# Minibinder design against a Pseudomonas type III secretion protein

The target is a type III secretion protein from Pseudomonas.

Target sequence: MKTKTLQSLQSLRVLREQRATTALVAQQQRVRETGSERDQAKERLRQHRESIAHEAEAIYAALEGGLSVANWQAAQARLQDLAEGQDVLEEQVGEVSHKLQAEELLRDACQRERLMRQRQSEAWQTLVERRERMEQGMRETREESDLARSAVGSGS

Starting binder, the initial baseline: MSEEEERELRRLQRLFNRKFQELKELLKRAEERARSGGEPSPEEIRRIRELWREGSDLFREKLRLIARVMRRAAA

A model of the two together, with the target as the first chain:
């Protein structure tokens, strides 16, 4: 096998390793972006819960003078609306958290692929270097033999 | 929110709903009686006042629990 062919095969392996690294970096960025999205969703939920507490306290204070049918119905409708909003926000946190977990698994797979390609490239480079050393040694041995024969042949 | 707190909120809501439904029925009967020229009995009036007080107490207890739970969850 020609040295040029071996060098071309090694170049392909280096390219594959580079592509695996690029994919890992891209996936790491997706994990960071989705992590930020999850943190934002959690903060919106926290703020909404604080609003629910504030509203419950306001209704409690407003009802100091007693409960009417009208103000009870209004308060209950308002609390129900706030509870439905909390459910939506909880669902959003869950969806983003699930997405983040899936993206973290993909990042881990990208890391394994990059390491595998790196080991393959290193193993191949070792073989190429051994073959180059063997070819260099065979050329040097032939040159020594040729010089020795020339010296003997010119004496005759 | 703990399981105990969630159960207590449900318990308070159920108790309030029962009081409120009974109150609505008594008020409806009192209104029908008034349209036909009658008067609610003293016993009916006393029961309506009791249901109003009891319902108000239950609803306010529910509000205090909601505020406590949500303050803790937001901390």
């Amino acid at each position: 096998m020609k040295t040029k062919t071996l060098q071309s095969l090694q170049s392909l392996r280096v390219l594959r390793e580079q592509r695996a690294t690029t994919a890992l970096v891209a996936q790491q960025q997706r994990v960071r972006e989705t992590g930020s999205e999850r943190d934002q969703a959690k903060e919106r939920l926290r703020q909404h819960r604080e609003s629910i507490a504030h509203e419950a306290e306001a209704i409690y204070a407003a009802l100091e003078g007693g409960l009417s049918v009208a103000n009870w119905q209004a308060a209950q409708a308002r609390l129900q609306d706030l509870a439905e909003g909390q459910d939506v926000l909880e669902e959003q946190v869950g969806e983003v958290s699930h997405k983040l977990q899936a993206e973290e698994l993909l990042r881990d797979a990208c890391q394994r692929e990059r390491l595998m390609r790196q080991r393959q490239s290193e193993a191949w480079q070792t073989l190429v270097e051994r073959r180059e050393r063997m070819e260099q040694g065979m050329r040097e041995t032939r040159e020594e033999s040729d010089l020795a024969r020339s010296a003997v042949g010119s004496g005759s | 929110m703990s399981e105990e707190e969630e159960r207590e909120l449900r318990r308070l809501q159920r108790l309030f709903n029962r009081k409120f439904q009974e109150l609505k029925e008594l008020l409806k009967r009192a209104e029908e009686r008034a349209r036909s020229g009658g008067e609610p009995s003293p016993e009916e009036i006393r029961r309506i006042r009791e249901l109003w007080r009891e319902g108000s107490d239950l609803f306010r207890e529910k509000l205090r629990l909601i505020a406590r739970v949500m303050r803790r969850a937001a901390a």

Every structure and binding effect here is a computed prediction, not a measurement.

## 1. N17G

Engineered into the baseline, N17G is predicted to preserve binding. Neither asparagine nor glycine at this helix 1 position keeps up a contact with the target, which probably explains the tolerance. The mutation is not carried forward.

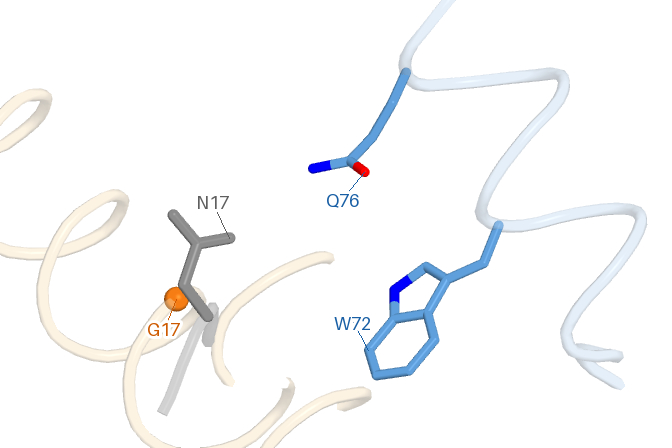
N17G near target Trp72 and Gln76, with the old side chain gray, the new one orange and target residues blue. Dashes in these pictures mark polar contacts in a single prediction; a bond that most other predictions lack is treated as absent in the text.

## 2. R60N+R64L

R60N+R64L greatly weakens predicted affinity. On binder helix 2, Arg60 and Arg64 both lie against target Tyr60, and Arg60 forms a salt bridge with target Glu64. The variant has no reliable docked structure. Losing reach and positive charge may be responsible, but the two mutations cannot be separated.

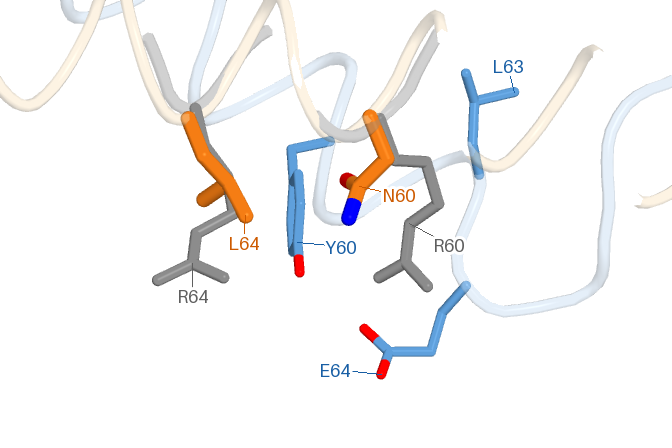
R60N+R64L overlaid on the baseline pose, with target Tyr60, Leu63 and Glu64.

## 3. F59P

Incorporating F59P is expected to reduce affinity sharply. Binder Phe59 sits on a hydrophobic patch of target Leu63, Leu67 and Ala75. Proline removes the aromatic ring and probably distorts helix 2, and no dependable binding mode emerges.

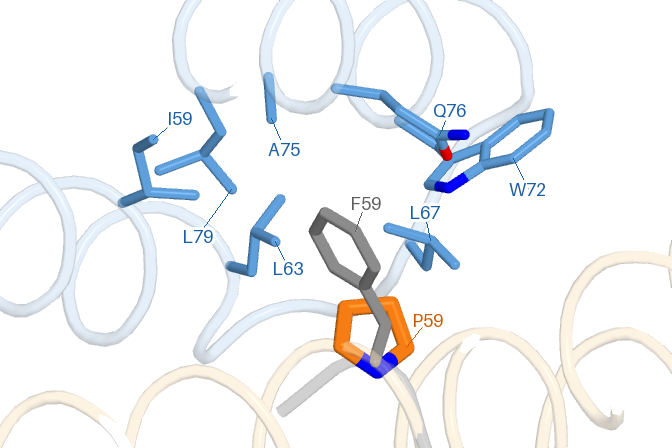
F59P overlaid on the baseline pose, with target Leu63, Leu67, Trp72 and Ala75.

## 4. F59T+R71Y

Built into the baseline, F59T+R71Y loosens modeled binding severely. Threonine is small and polar for the patch under binder Phe59, while tyrosine cannot reproduce the salt bridge from binder Arg71 to target Glu57. Arg71 also touches target Ala53. Either mutation could explain why the binder's placement becomes uncertain.

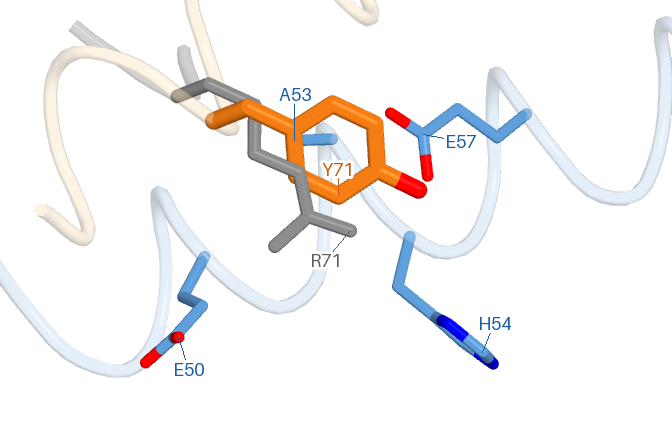
R71Y overlaid on the baseline pose, with target Ala53, His54 and Glu57.

## 5. R60Y

R60Y weakens predicted affinity for the target. Tyrosine offers packing surface but lacks the charge that pairs binder Arg60 with target Glu64. A flexible cation seems to suit this site better, although the variant's own contacts cannot be assigned with confidence.

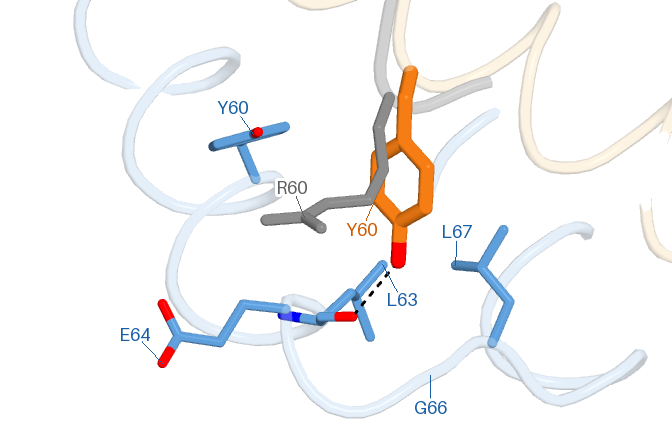
R60Y beside target Tyr60, Leu63 and Glu64.

## 6. A67F

Incorporating A67F is predicted to reduce affinity greatly. Binder Ala67 rests its methyl group against target Glu57. A phenyl ring probably cannot fit where the helices approach so closely, and the variant yields no convincing complex.

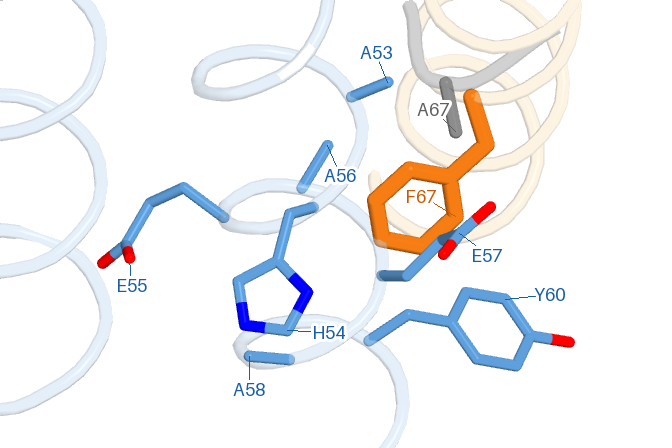
A67F overlaid on the baseline pose, with target Ala53, Ala56, Glu57 and Tyr60.

## 7. F16M+M70G

Engineered into the baseline, F16M+M70G loosens predicted binding. Binder Phe16 contacts target Trp72, and binder Met70 nestles among target Arg49, Ile52, Ala53 and Gln86. The new contacts are uncertain. Glycine has no side chain to fill that site and favors helices poorly, but losing the Phe16 ring may also contribute.

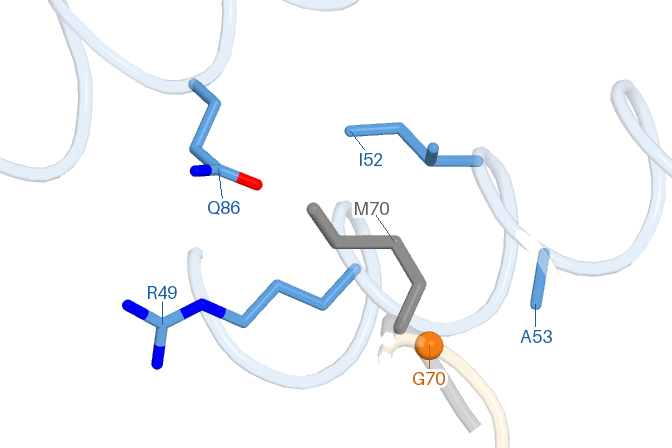
M70G among target Arg49, Ile52, Ala53 and Gln86.

## 8. F20A+I66V

F20A+I66V weakens computed affinity. Binder Phe20 covers target Val69 and Trp72, while binder Ile66 meets target Ala56. Both replacements are smaller and presumably bury less hydrophobic surface. The variant does not dock reliably, and each mutation's share is unknown.

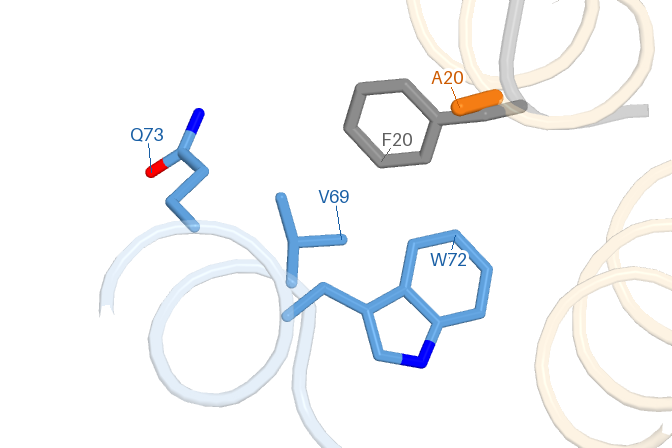
F20A beside target Val69, Trp72 and Gln73.

## 9. A74Q

Adding A74Q is expected to reduce affinity steeply. Binder Ala74 fits against target Arg49 and Glu50, and its backbone hydrogen-bonds to target Arg46. Glutamine may crowd this close approach, though there is no trustworthy bound structure to confirm it.

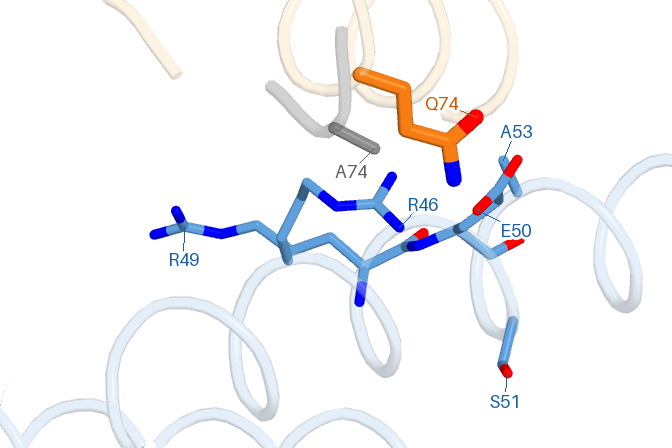
A74Q overlaid on the baseline pose, with target Arg46, Arg49 and Glu50.

## 10. I66D

Introduced into the baseline, I66D greatly loosens predicted binding. Binder Ile66 makes a nonpolar contact with target Ala56. Burying aspartate there would strip water from a charged group, a likely reason why no clear binding mode remains.

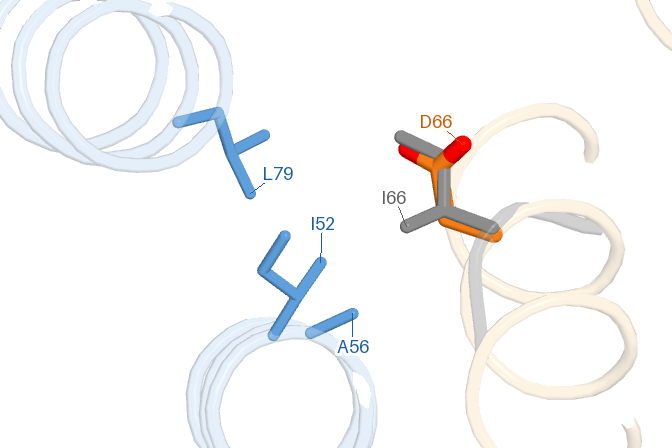
I66D overlaid on the baseline pose, with target Ile52, Ala56 and Leu79.

## 11. F16Y+A73V

F16Y+A73V weakens modeled affinity. Binder Phe16 touches target Trp72, and binder Ala73 touches target Arg49. Tyrosine adds a polar hydroxyl, and β-branched valine suits a helix less well than alanine. With the variant's placement in doubt, either could be the cause.

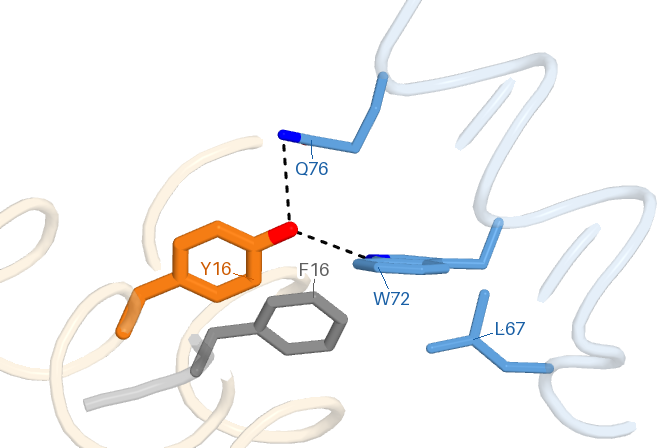
F16Y near target Leu67, Trp72 and Gln76.

## 12. R60K+A73E

Incorporating R60K+A73E is predicted to boost affinity, and this variant becomes the baseline. Like the arginine it replaces, binder Lys60 lies on target Tyr60 and pairs with target Glu64. Binder Glu73 keeps alanine's contact with target Arg49 and adds a salt bridge to it. The new charge pair plausibly explains the gain, but neither mutation is tested alone.

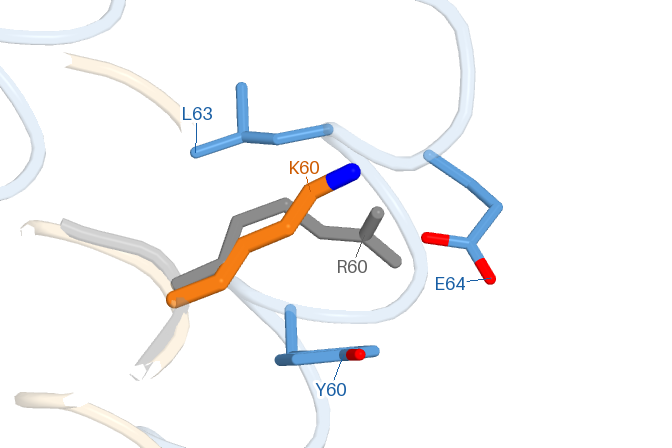
R60K beside target Tyr60, Leu63 and Glu64.

## 13. K62I

Engineered into the new baseline, K62I loosens predicted binding sharply. Binder Lys62 donates a hydrogen bond to target Gln76, whereas isoleucine makes no lasting contact with the target. The position appears to need lysine's reach and polar tip.

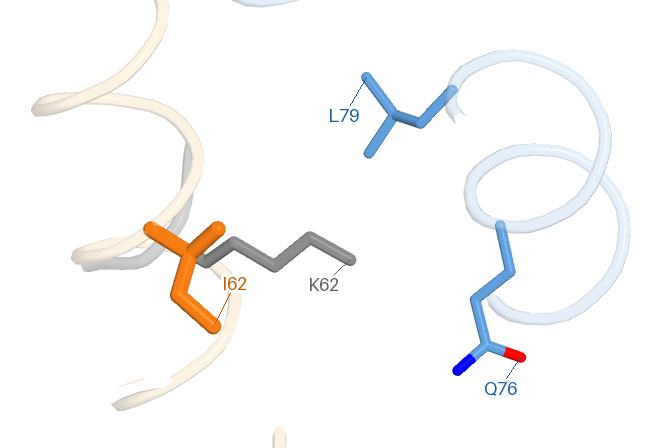
K62I near target Gln76 and Leu79.

## 14. K60L

K60L weakens predicted affinity. Leucine still touches target Tyr60 but gives up the salt bridge to target Glu64, and binder Ile66 also loses contact with target Ala56. Hydrophobic packing alone seems insufficient to replace the lysine.

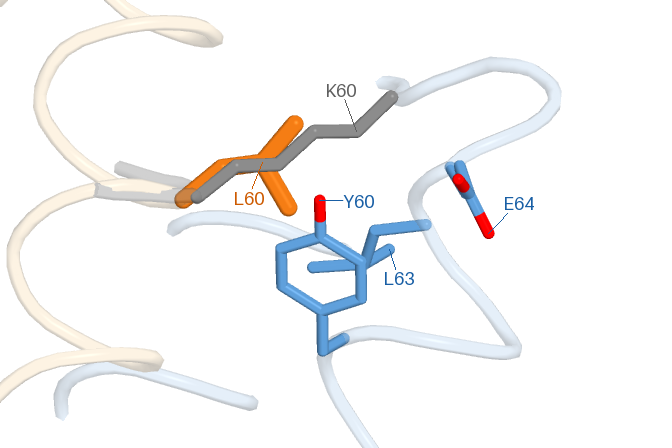
K60L beside target Tyr60, Leu63 and Glu64.

## 15. F59V+M70H

Incorporating F59V+M70H is expected to reduce affinity greatly. In this baseline, binder Phe59 contacts target Leu63, Ala75 and Gln76, and binder Met70 still fills the site around target Ile52. Valine is shorter than phenylalanine, and histidine is more polar and rigid than methionine. Either mismatch could account for the lack of a well-defined complex.

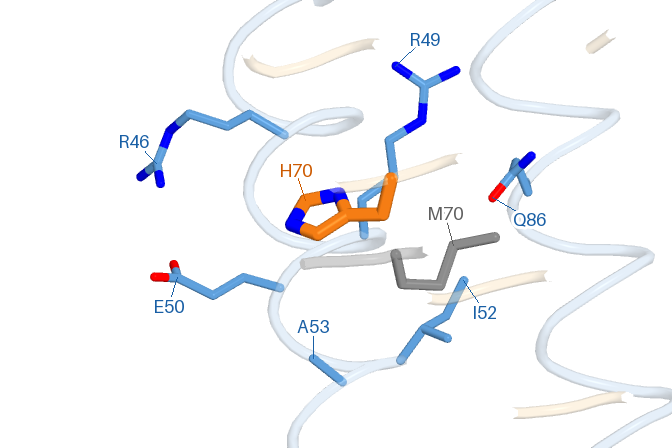
M70H among target Arg49, Ile52, Ala53 and Gln86.

## 16. W52Y

Built into the baseline, W52Y greatly tightens predicted binding and is carried forward. Binder Trp52 hydrogen-bonds to the backbone of target Leu67 and lies along target Leu67, Ser68 and Val69. Tyrosine keeps a hydrogen bond to that loop backbone but leans on target Trp72 instead.

Binder Phe59 also trades target Ala75 for Trp72, and binder Lys60 gains packing against target Glu64. The smaller ring may let helix 2 settle more snugly around the target's tryptophan.

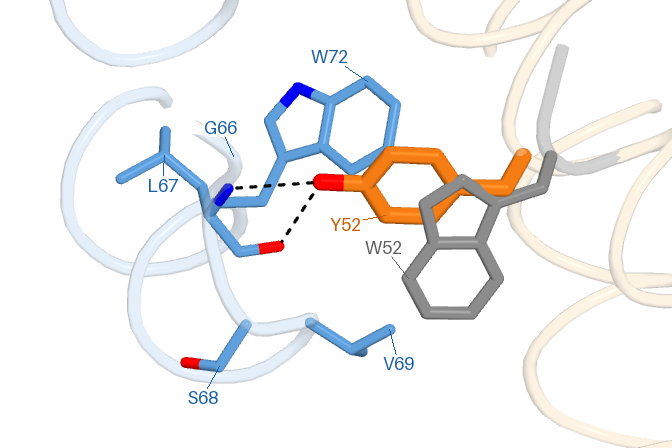
W52Y with target Leu67, Ser68, Val69 and Trp72.

## 17. Q13N+K60V

Q13N+K60V severely weakens computed affinity. Binder Gln13 hydrogen-bonds to target Gln76, which the shorter asparagine apparently cannot reach. Binder Val60 retains target Tyr60 and Leu63 but loses Glu64.

Elsewhere, binder Ser56 and Phe59 leave target Trp72, and binder Lys24 leaves target Val69. New contacts from binder Leu23 to target Trp72 and from binder Phe59 to target Ala75 seem not to compensate. Either mutation, or both, may drive the loss.

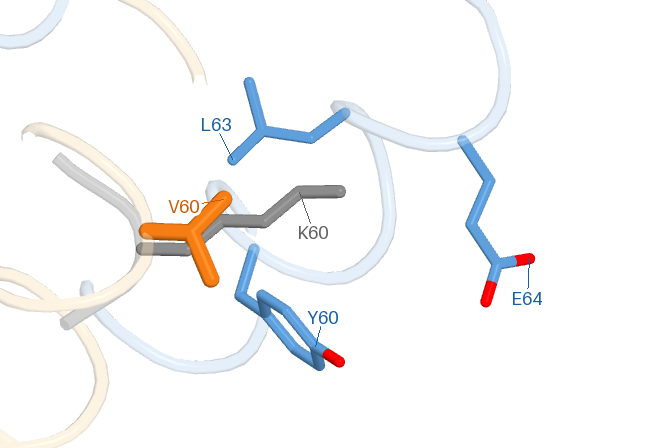
K60V beside target Tyr60, Leu63 and Glu64.

## 18. Y52F+F59N

Adding Y52F+F59N is predicted to reduce affinity sharply. Phenylalanine lacks the hydroxyl that links binder Tyr52 to the backbone of target Leu67. Asparagine puts a small polar group where binder Phe59 meets target Leu63, Trp72, Gln76 and Leu79. No reliable complex results, so the value of the hydroxyl alone remains unknown.

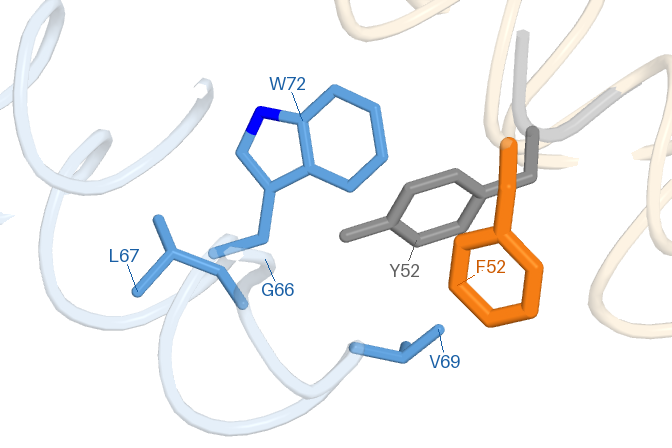
Y52F overlaid on the baseline pose, with target Gly66, Leu67, Val69 and Trp72.

## 19. F16L

Engineered into the baseline, F16L roughly preserves predicted binding and is not kept. Leucine touches target Trp72 as phenylalanine does, suggesting that an aromatic ring is optional here. Binder Leu23 also reaches Trp72, while binder Lys24 loses target Val69. Binder Tyr52 exchanges its hydrogen bond and its contact with target Trp72 for packing against target Leu67 and Ser68. These shifts appear to balance out.

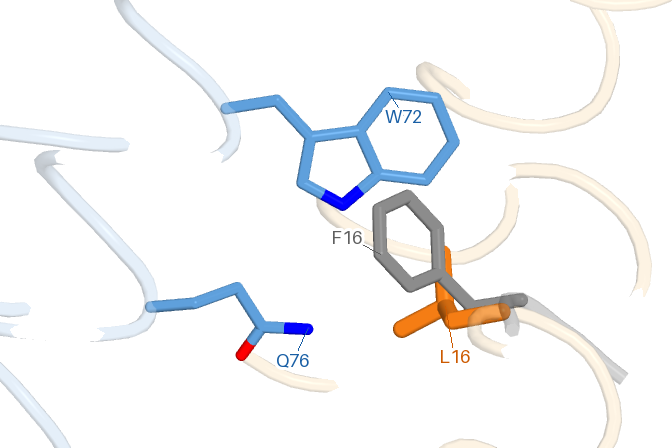
F16L near target Trp72 and Gln76.

## Final design

The best design is variant 16, which carries W52Y+R60K+A73E. It is predicted to bind far better than the starting binder, and its interface is modeled with confidence.

Final sequence: MSEEEERELRRLQRLFNRKFQELKELLKRAEERARSGGEPSPEEIRRIRELYREGSDLFKEKLRLIARVMRREAA

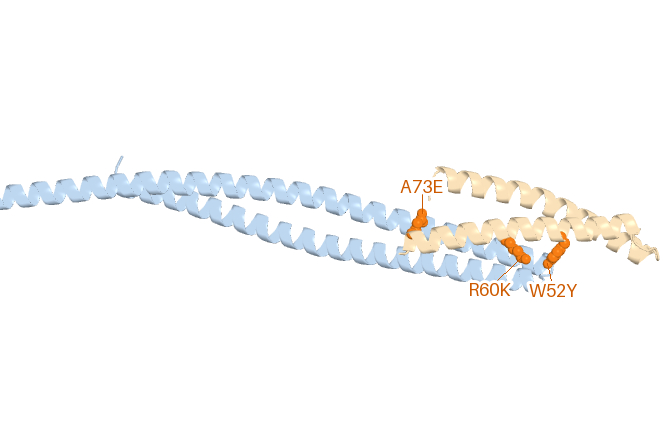
The whole final complex, with the target pale blue, the binder pale orange and side chains that differ from the start as orange spheres.

## What this target wants from a binder

The predictions favor a hydrophobic cluster around target Trp72, built from binder Phe16, Phe20, Tyr52 and Phe59, with Ser56 alongside. Tyrosine does much better than tryptophan at binder position 52, and leucine is tolerated at 16. Further along helix 2, binder Leu63, Ile66 and Met70 supply nonpolar side chains to the target helix from Arg49 to Tyr60.

Around this core, the models favor long side chains with complementary charges: binder Lys60 beside target Glu64, binder Arg71 with target Glu57, and binder Glu73 with target Arg49. They also favor a hydrogen-bond partner for target Gln76. Binder Gln13 fills that role in the final complex, and binder Lys62, which does so in an earlier baseline, is worth keeping.

The predictions argue against larger residues at binder Ala67 and Ala74, an acidic residue at 66, and proline at 59. Every variant that removes the positive charge at binder position 60 or replaces Phe59 or Met70 also fares worse, although much of that evidence comes from paired mutations.